The surface this binder covers is a hydrophobic stretch of helix and loop, rimmed with charged and polar side chains, on a Staphylococcus sugar-phosphate isomerase of the RpiB/LacA/LacB family.

The target sequence: MKLYLNATTKGQALKEKLLSFLVAKGHDVVDLTSSEDGDDVFKVTQQTVMKIQSDLESKAIIVDDYGIAPFIIANKYKHIICASVSDEQSSKMTRRHNNTNIIVLGSEIIGATLVQNCADAFFKADYDAGRHQIRIDMLNHMC

The starting binder, 70 residues in three helices: SEEEEEEDKIFIRMALQHAEKAKEAAEAEGDESKAALFDEFIKVLAELLSNPDFDDSELRQRLLQILNQL

Computed backbone of the complex, before any changes:
């Protein structure tokens, strides 16, 4: 599964740490960050969205200082479900329950260690539609 | 549709929660200009949520203007 990583200029320092961490964890990460576009949150978000729209099985993370603008912008695009997350459990559950394909991380909202855990949990989690269906069927048969 | 409008309102409420956390973080860092910008953003989102005309173009233009500063 391909993982796209992007950042605004304000999120760049945290993005570098996160990139190193995700590569070390064995994720197939593609860094989309451009020094020319990093001050334009609309371009950063649009470029990330276009990658996801061309490969709907892929996932992405956008790093910003607070993450509000990319969160709002990304959700205006077709086929995009973007969540703003601040802890590991929320990252896991948003992927499993909402089929989220983009998360936004705010360097001013959460610390670098929590960001790494959120990213790892997001990329490891699968959409749980099949698991929910299997469990419901099993419960109906047992009762 | 009522279903689409309800989903948009849920999204705006999530954006409000996120913006309130961002305002608190900016205040904790002493970044008064960012805290003020988030405070204005919260007010615009709240007004949009309570407005009978959810498609109010003036409120949406103010929202876009603030987003360009975030």
């Amino acid at each position: 599964m391909k993982l796209y990583l992007n950042a605004t200029t304000k999120g760049q320092a945290l993005k570098e740490k996160l990139l190193s961490f995700l590569v070390a964890k064995g994720h197939d990460v593609v860094d989309l960050t451009s020094s020319e576009d990093g001050d334009d949150v609309f371009k950063v978000t649009q470029q990330t969205v276009m990658k996801i729209q061309s490969d709907l099985e892929s996932k992405a993370i956008i790093v910003d200082d607070y993450g509000i603008a990319p969160f709002i912008i990304a959700n205006k695009y077709k086929h995009i479900i973007c969540a703003s997350v601040s802890d590991e459990q929320s990252s896991k559950m948003t992927r499993r329950h909402n089929n989220t394909n983009i998360i936004v991380l705010g360097s001013e909202i959460i610390g670098a260690t929590l960001v790494q855990n959120c990213a790892d949990a997001f990329f490891k989690a699968d959409y749980d539609a099949g698991r929910h269906q299997i469990r419901i069927d099993m419960l109906n048969h047992m009762c | 549709s009522e279903e689409e409008e309800e989903e948009d309102k849920i999204f705006i409420r999530m954006a409000l929660q996120h913006a309130e956390k961002a305002k608190e973080a900016a205040e904790a860092e002493g970044d008064e200009s960012k805290a003020a910008l988030f405070d204005e953003f919260i007010k615009v989102l709240a007004e949009l949520l309570s407005n009978p005309d959810f498609d109010d173009s003036e409120l949406r233009q103010r929202l876009l203007q603030i987003l360009n500063q975030l």

All structures and effects here come from computer predictions, with no experiment to confirm them. Each variant makes replacements in the best binder so far, the parent, and is compared with it.

The binder's Phe11 rests on target Phe71, Ile72 and Asn75, its His18 hydrogen-bonds to target Ser84 and the Tyr66 backbone, and its Leu64 meets target Phe42. Is changing phenylalanine 11 to valine, histidine 18 to methionine and leucine 64 to isoleucine bad news? No, good news: predicted binding rises sharply, and this becomes the parent. Binder Met18 lies against target Ile68, Phe71 and Ser84, and binder Asp8 gains a salt bridge to target Lys76. A flexible, nonpolar side chain may suit this spot better than histidine, though no replacement can take sole credit.

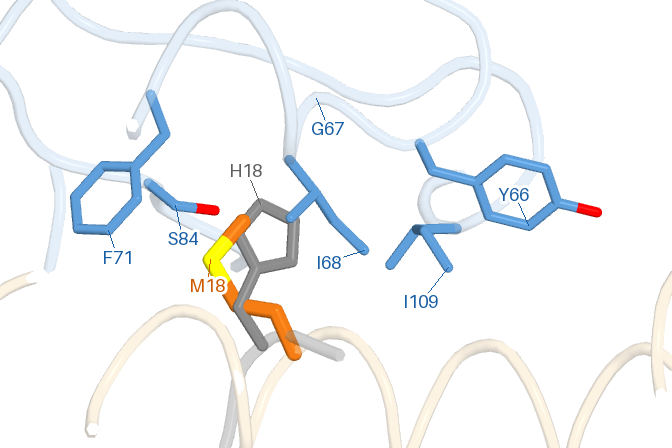
Histidine 18 (old side chain, gray) to methionine (new, orange), with target residues including Ile68, Phe71 and Ser84 in blue. In every panel, a dashed line is a polar contact in that particular model; the description keeps to bonds found in a majority of the models.

That bridge now holds binder Asp8, while binder Lys34 leans on target Tyr66. Up, down or flat: binding after aspartate 8 to glutamine and lysine 34 to phenylalanine? Far down, in the prediction, so the parent stays. The new phenylalanine keeps the tyrosine contact, but glutamine only grazes target Lys76. Losing the charge pair is a plausible cause, though either replacement could contribute.

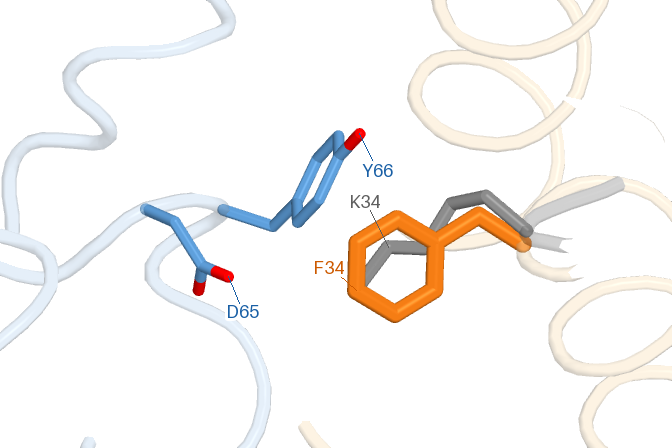
Lysine 34 to phenylalanine, beside target Asp65 and Tyr66.

On the binder's second helix, Phe38 also sits against target Tyr66. Does phenylalanine 38 to arginine favor binding or disfavor it? The model strongly disfavors it and finds no reliable way to seat the binder. Putting a charge into a hydrophobic contact is the likely trouble, and the variant is dropped.

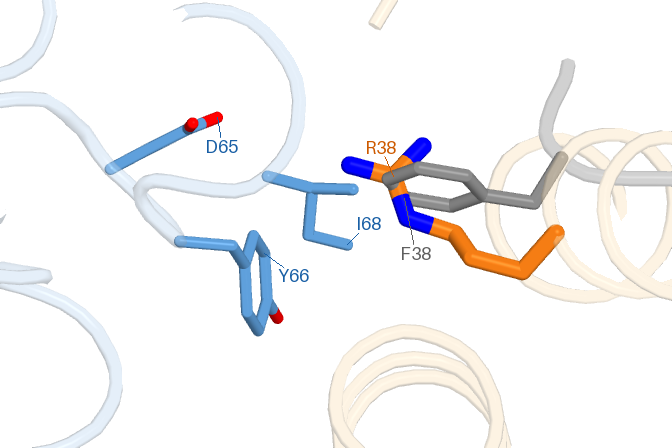
Phenylalanine 38 to arginine, near target Asp65, Tyr66 and Ile68.

Glu6, on the binder's first helix, has no consistent partner on the target. How would glutamate 6 to isoleucine change the interaction? Hardly at all, by the prediction. Isoleucine finds no lasting contact either, which probably explains the indifference. The parent is kept.

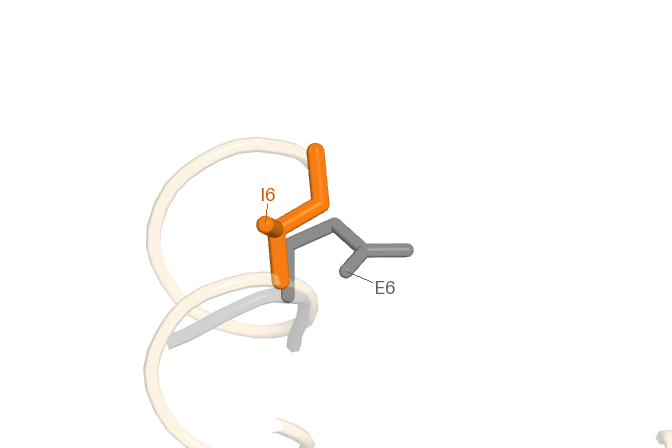
Glutamate 6 to isoleucine, with the old binder overlaid on the new pose and no target residue close enough to draw.

The binder's Phe41, in the second helix, presses on target Ile68 and Ile72. What's the verdict on phenylalanine 41 to leucine? Favorable: stronger predicted binding, and a new parent. Leucine only brushes target Ile68, but binder Phe38 now reaches that residue. The smaller side chain may let its neighbor settle more snugly.

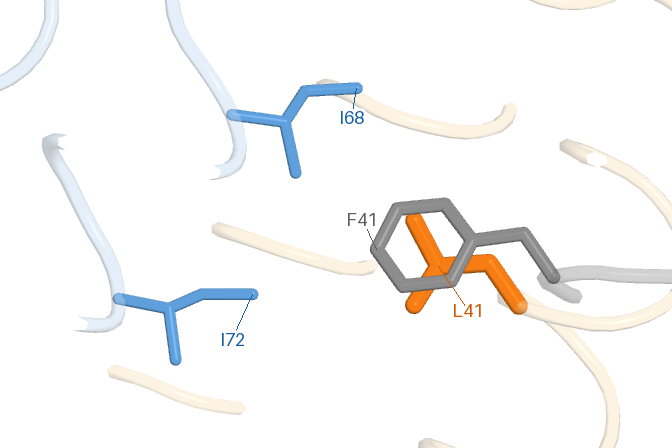
Phenylalanine 41 to leucine, with target Ile68 and Ile72.

Binder Met18 now nestles among target Gly67, Ile68, Phe71 and Ser84, and binder Lys34 sits near the like charge of target Lys10. Would methionine 18 to phenylalanine with lysine 34 to tryptophan hurt the grip? Yes, modelled binding weakens greatly, and neither is kept. The phenylalanine retains methionine's partners except Gly67, while tryptophan skims target Lys10, Asp65 and Tyr66. Rigid rings may fit poorly here, but the contacts don't explain so large a loss.

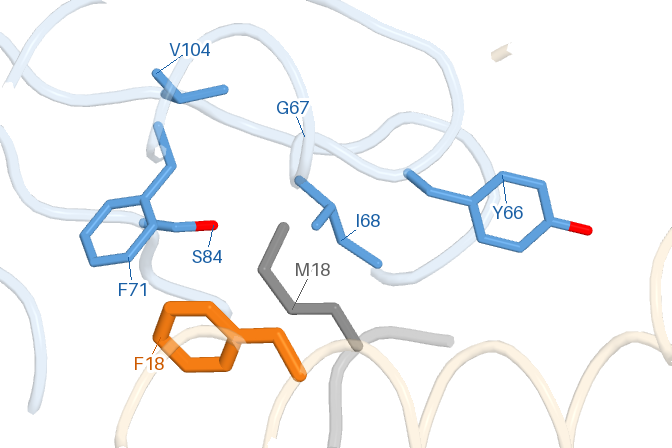
Methionine 18 to phenylalanine, among target Gly67, Ile68, Phe71 and Ser84.

Binder Ile10 grazes target Arg96, binder Val11 meets target Phe71 and Asn75, and binder Phe38 covers target Tyr66 and Ile68. Does changing isoleucine 10 to glutamate, valine 11 to serine and phenylalanine 38 to tryptophan spell trouble? Yes, predicted binding suffers badly, and the parent stands. No dependable complex emerges, so lost hydrophobic surface and added ring bulk both remain suspects.

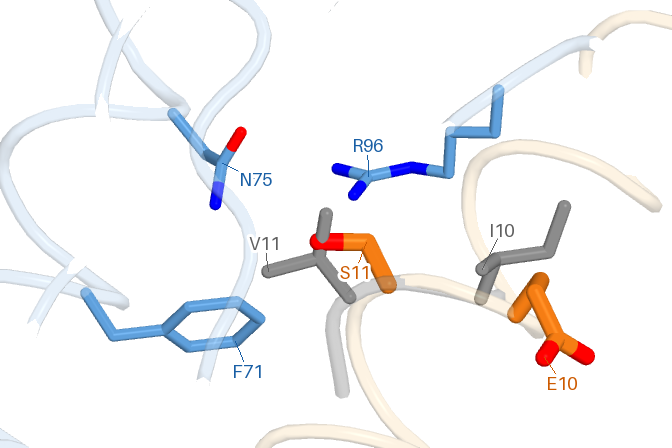
Valine 11 to serine and isoleucine 10 to glutamate, overlaid on the parent's pose near target Phe71, Asn75 and Arg96.

Along the binder's first helix, Glu7 pairs with target Arg96, Ala15 faces target Phe71 and Ile72, and Ala22 touches target Tyr66. Does binding go up, down or nowhere after glutamate 7 to leucine, alanine 15 to histidine and alanine 22 to leucine? Steeply down, says the model, and the variant is discarded. Its placement is uncertain, but removing a salt bridge and crowding the alanine sites could each do harm.

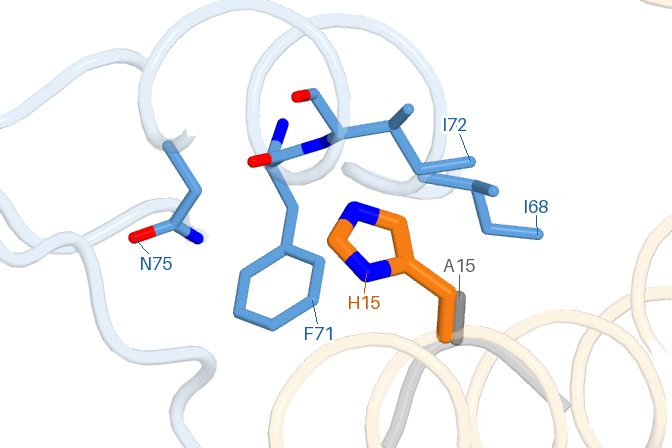
Alanine 15 to histidine, overlaid on the parent's pose beside target Ile68, Phe71, Ile72 and Asn75.

Those same alanines flank binder Met18 in its niche by target Ile68 and Phe71. Do alanine 15 to methionine, methionine 18 to valine and alanine 22 to glutamate favor binding or disfavor it? They heavily disfavor predicted binding and are left behind. With no trustworthy pose, the reasons are guesses: valine may be too short for the niche, or the alanines' successors too large.

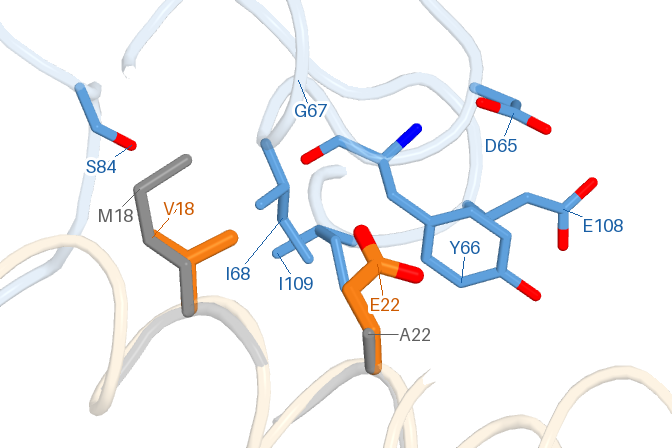
Methionine 18 to valine and alanine 22 to glutamate, overlaid on the parent's pose near target Tyr66, Ile68, Ser84 and Glu108.

The binder's terminal Leu70 hydrogen-bonds through its backbone to target Lys10. How would leucine 70 to tryptophan change the interaction? It is expected to weaken it greatly, so leucine stays. The backbone bond survives, and the contacts offer no explanation for the loss.

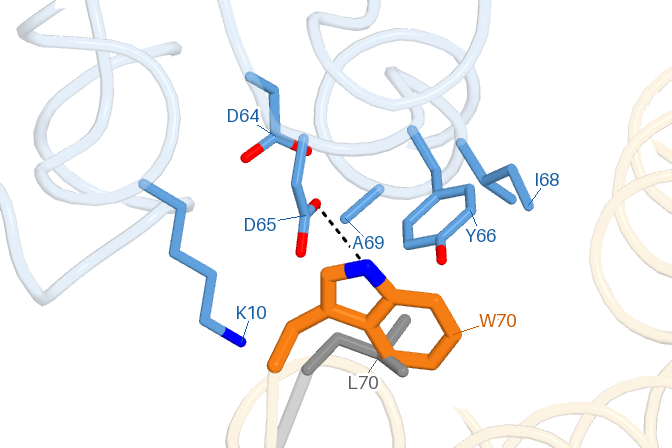
Leucine 70 to tryptophan, near target Lys10, Tyr66, Ile68 and Ala69.

Binder Met14 lies on target Phe71 and Gln89, and binder Asn68, in the third helix, on target Phe42. What's the verdict on methionine 14 to glutamine plus asparagine 68 to serine? Favorable: computed binding is stronger, and this variant becomes the parent. Glutamine keeps the contact with target Phe71 and adds a hydrogen bond to target Ser86, while serine scarcely reaches target Phe42. The new bond is an appealing explanation, though serine's share is unknown.

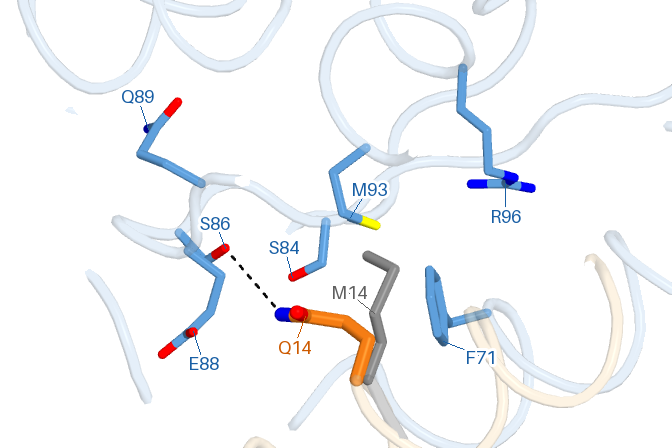
Methionine 14 to glutamine, with target Phe71, Ser86 and Gln89.

Ala19, in the binder's first helix, only just touches target Ile68. Would alanine 19 to arginine hurt the grip? Yes, predicted binding falls a long way, and alanine is retained. The model cannot place this variant with confidence, perhaps because a long, charged side chain has no room beside that hydrophobic residue.

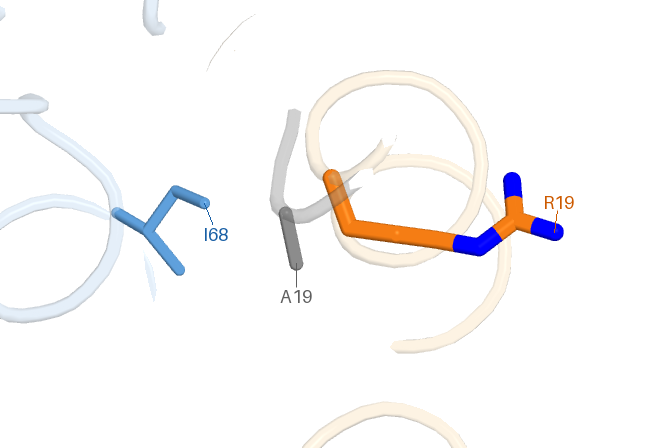
Alanine 19 to arginine, next to target Ile68.

Binder Gln14 engages target Phe71 and Ser86, while binder Lys34, still near target Lys10, now bridges to target Asp65 and rests on target Tyr66. Are glutamine 14 to arginine and lysine 34 to methionine bad news? No, the prediction is about neutral, and the parent remains. Arginine stays on target Phe71 and hydrogen-bonds to target Ser84 instead, and methionine holds the tyrosine. Comparable contacts seem to stand in for the old ones.

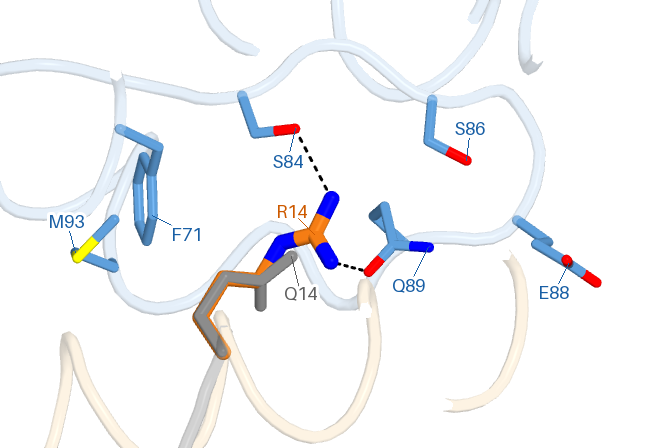
Glutamine 14 to arginine, with target Phe71, Ser84 and Ser86.

Binder Lys34 therefore still sits among target Lys10, Asp65 and Tyr66. Up, down or flat: binding after lysine 34 to leucine alone? Essentially flat, as modelled, so lysine stays. Leucine keeps the tyrosine contact, while binder Ile10 slips off target Met93. Losing an attraction and a repulsion together may roughly cancel out.

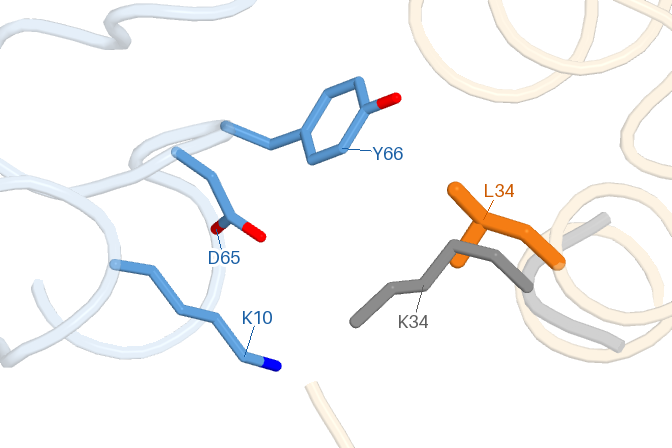
Lysine 34 to leucine, among target Lys10, Asp65 and Tyr66.

Binder Phe38 covers target Tyr66 and Ile68, and binder Leu63 reaches target Ile72 from the third helix. Do phenylalanine 38 to tryptophan and leucine 63 to methionine favor binding or disfavor it? The prediction disfavors them by a wide margin, and both are dropped. Each new side chain keeps the old partners, leaving the loss unexplained. Tryptophan here has now appeared in two poor variants, which casts suspicion on its bulk without isolating it.

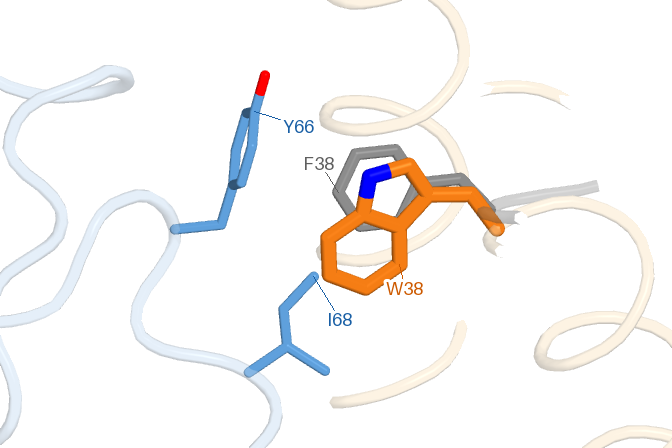
Phenylalanine 38 to tryptophan, beside target Tyr66 and Ile68.

Binder Ala15 faces target Phe71 and Ile72, binder Arg60 lies near the like-charged target Lys76, and binder Gln69 brushes target Lys10. How would alanine 15 to glutamate, arginine 60 to threonine and glutamine 69 to valine change the interaction? They would weaken it, the model predicts, so the parent holds. Threonine has no stable target contact, and valine's is still glancing. Glutamate forms a salt bridge with target Lys76, but binder Asp8 loses its own, and binder Glu7 parts from target Arg96. With contacts gained around target Tyr66, the first helix may have shifted, giving up more than it gets.

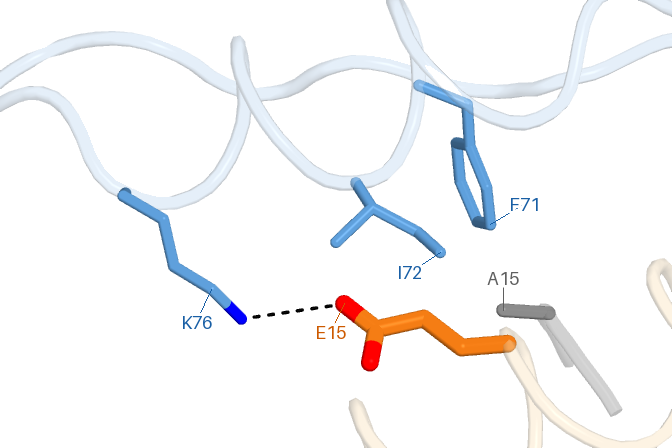
Alanine 15 to glutamate, with target Phe71, Ile72 and Lys76.

The best design overall carries phenylalanine 11 to valine, methionine 14 to glutamine, histidine 18 to methionine, phenylalanine 41 to leucine, leucine 64 to isoleucine and asparagine 68 to serine. Its interface is confidently modelled, and its predicted binding is far better than at the start.

Its sequence: SEEEEEEDKIVIRQALQMAEKAKEAAEAEGDESKAALFDELIKVLAELLSNPDFDDSELRQRLIQILSQL

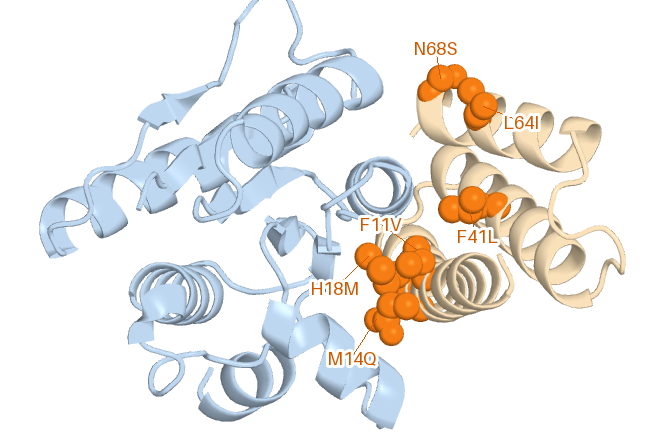
The whole final complex, with the target pale blue, the binder pale orange and side chains that differ from the start as orange spheres.

What does this target want? The predictions favor closely fitted hydrophobic cover for its Tyr66, Ile68, Phe71 and Ile72. On the binder, that means compact Val11, flexible Met18, aromatic Phe38, leucine over phenylalanine at 41, and small alanines at 15, 19 and 22, though several of these were only changed alongside others. The binder's aliphatic Leu63, Ile64 and Leu67 extend the cover from target Ile72 to Phe42.

At the rim, the predictions favor keeping the binder's acidic Glu7 and Asp8 opposite target Arg96 and Lys76, with a long polar side chain at binder position 14 to reach a target serine. Binder position 34 accepts lysine, leucine or methionine, while aromatic rings there appear only in poorer variants. The clearest things to avoid, each predicted to be very costly on its own, are arginine at binder position 19 or 38 and tryptophan at 70.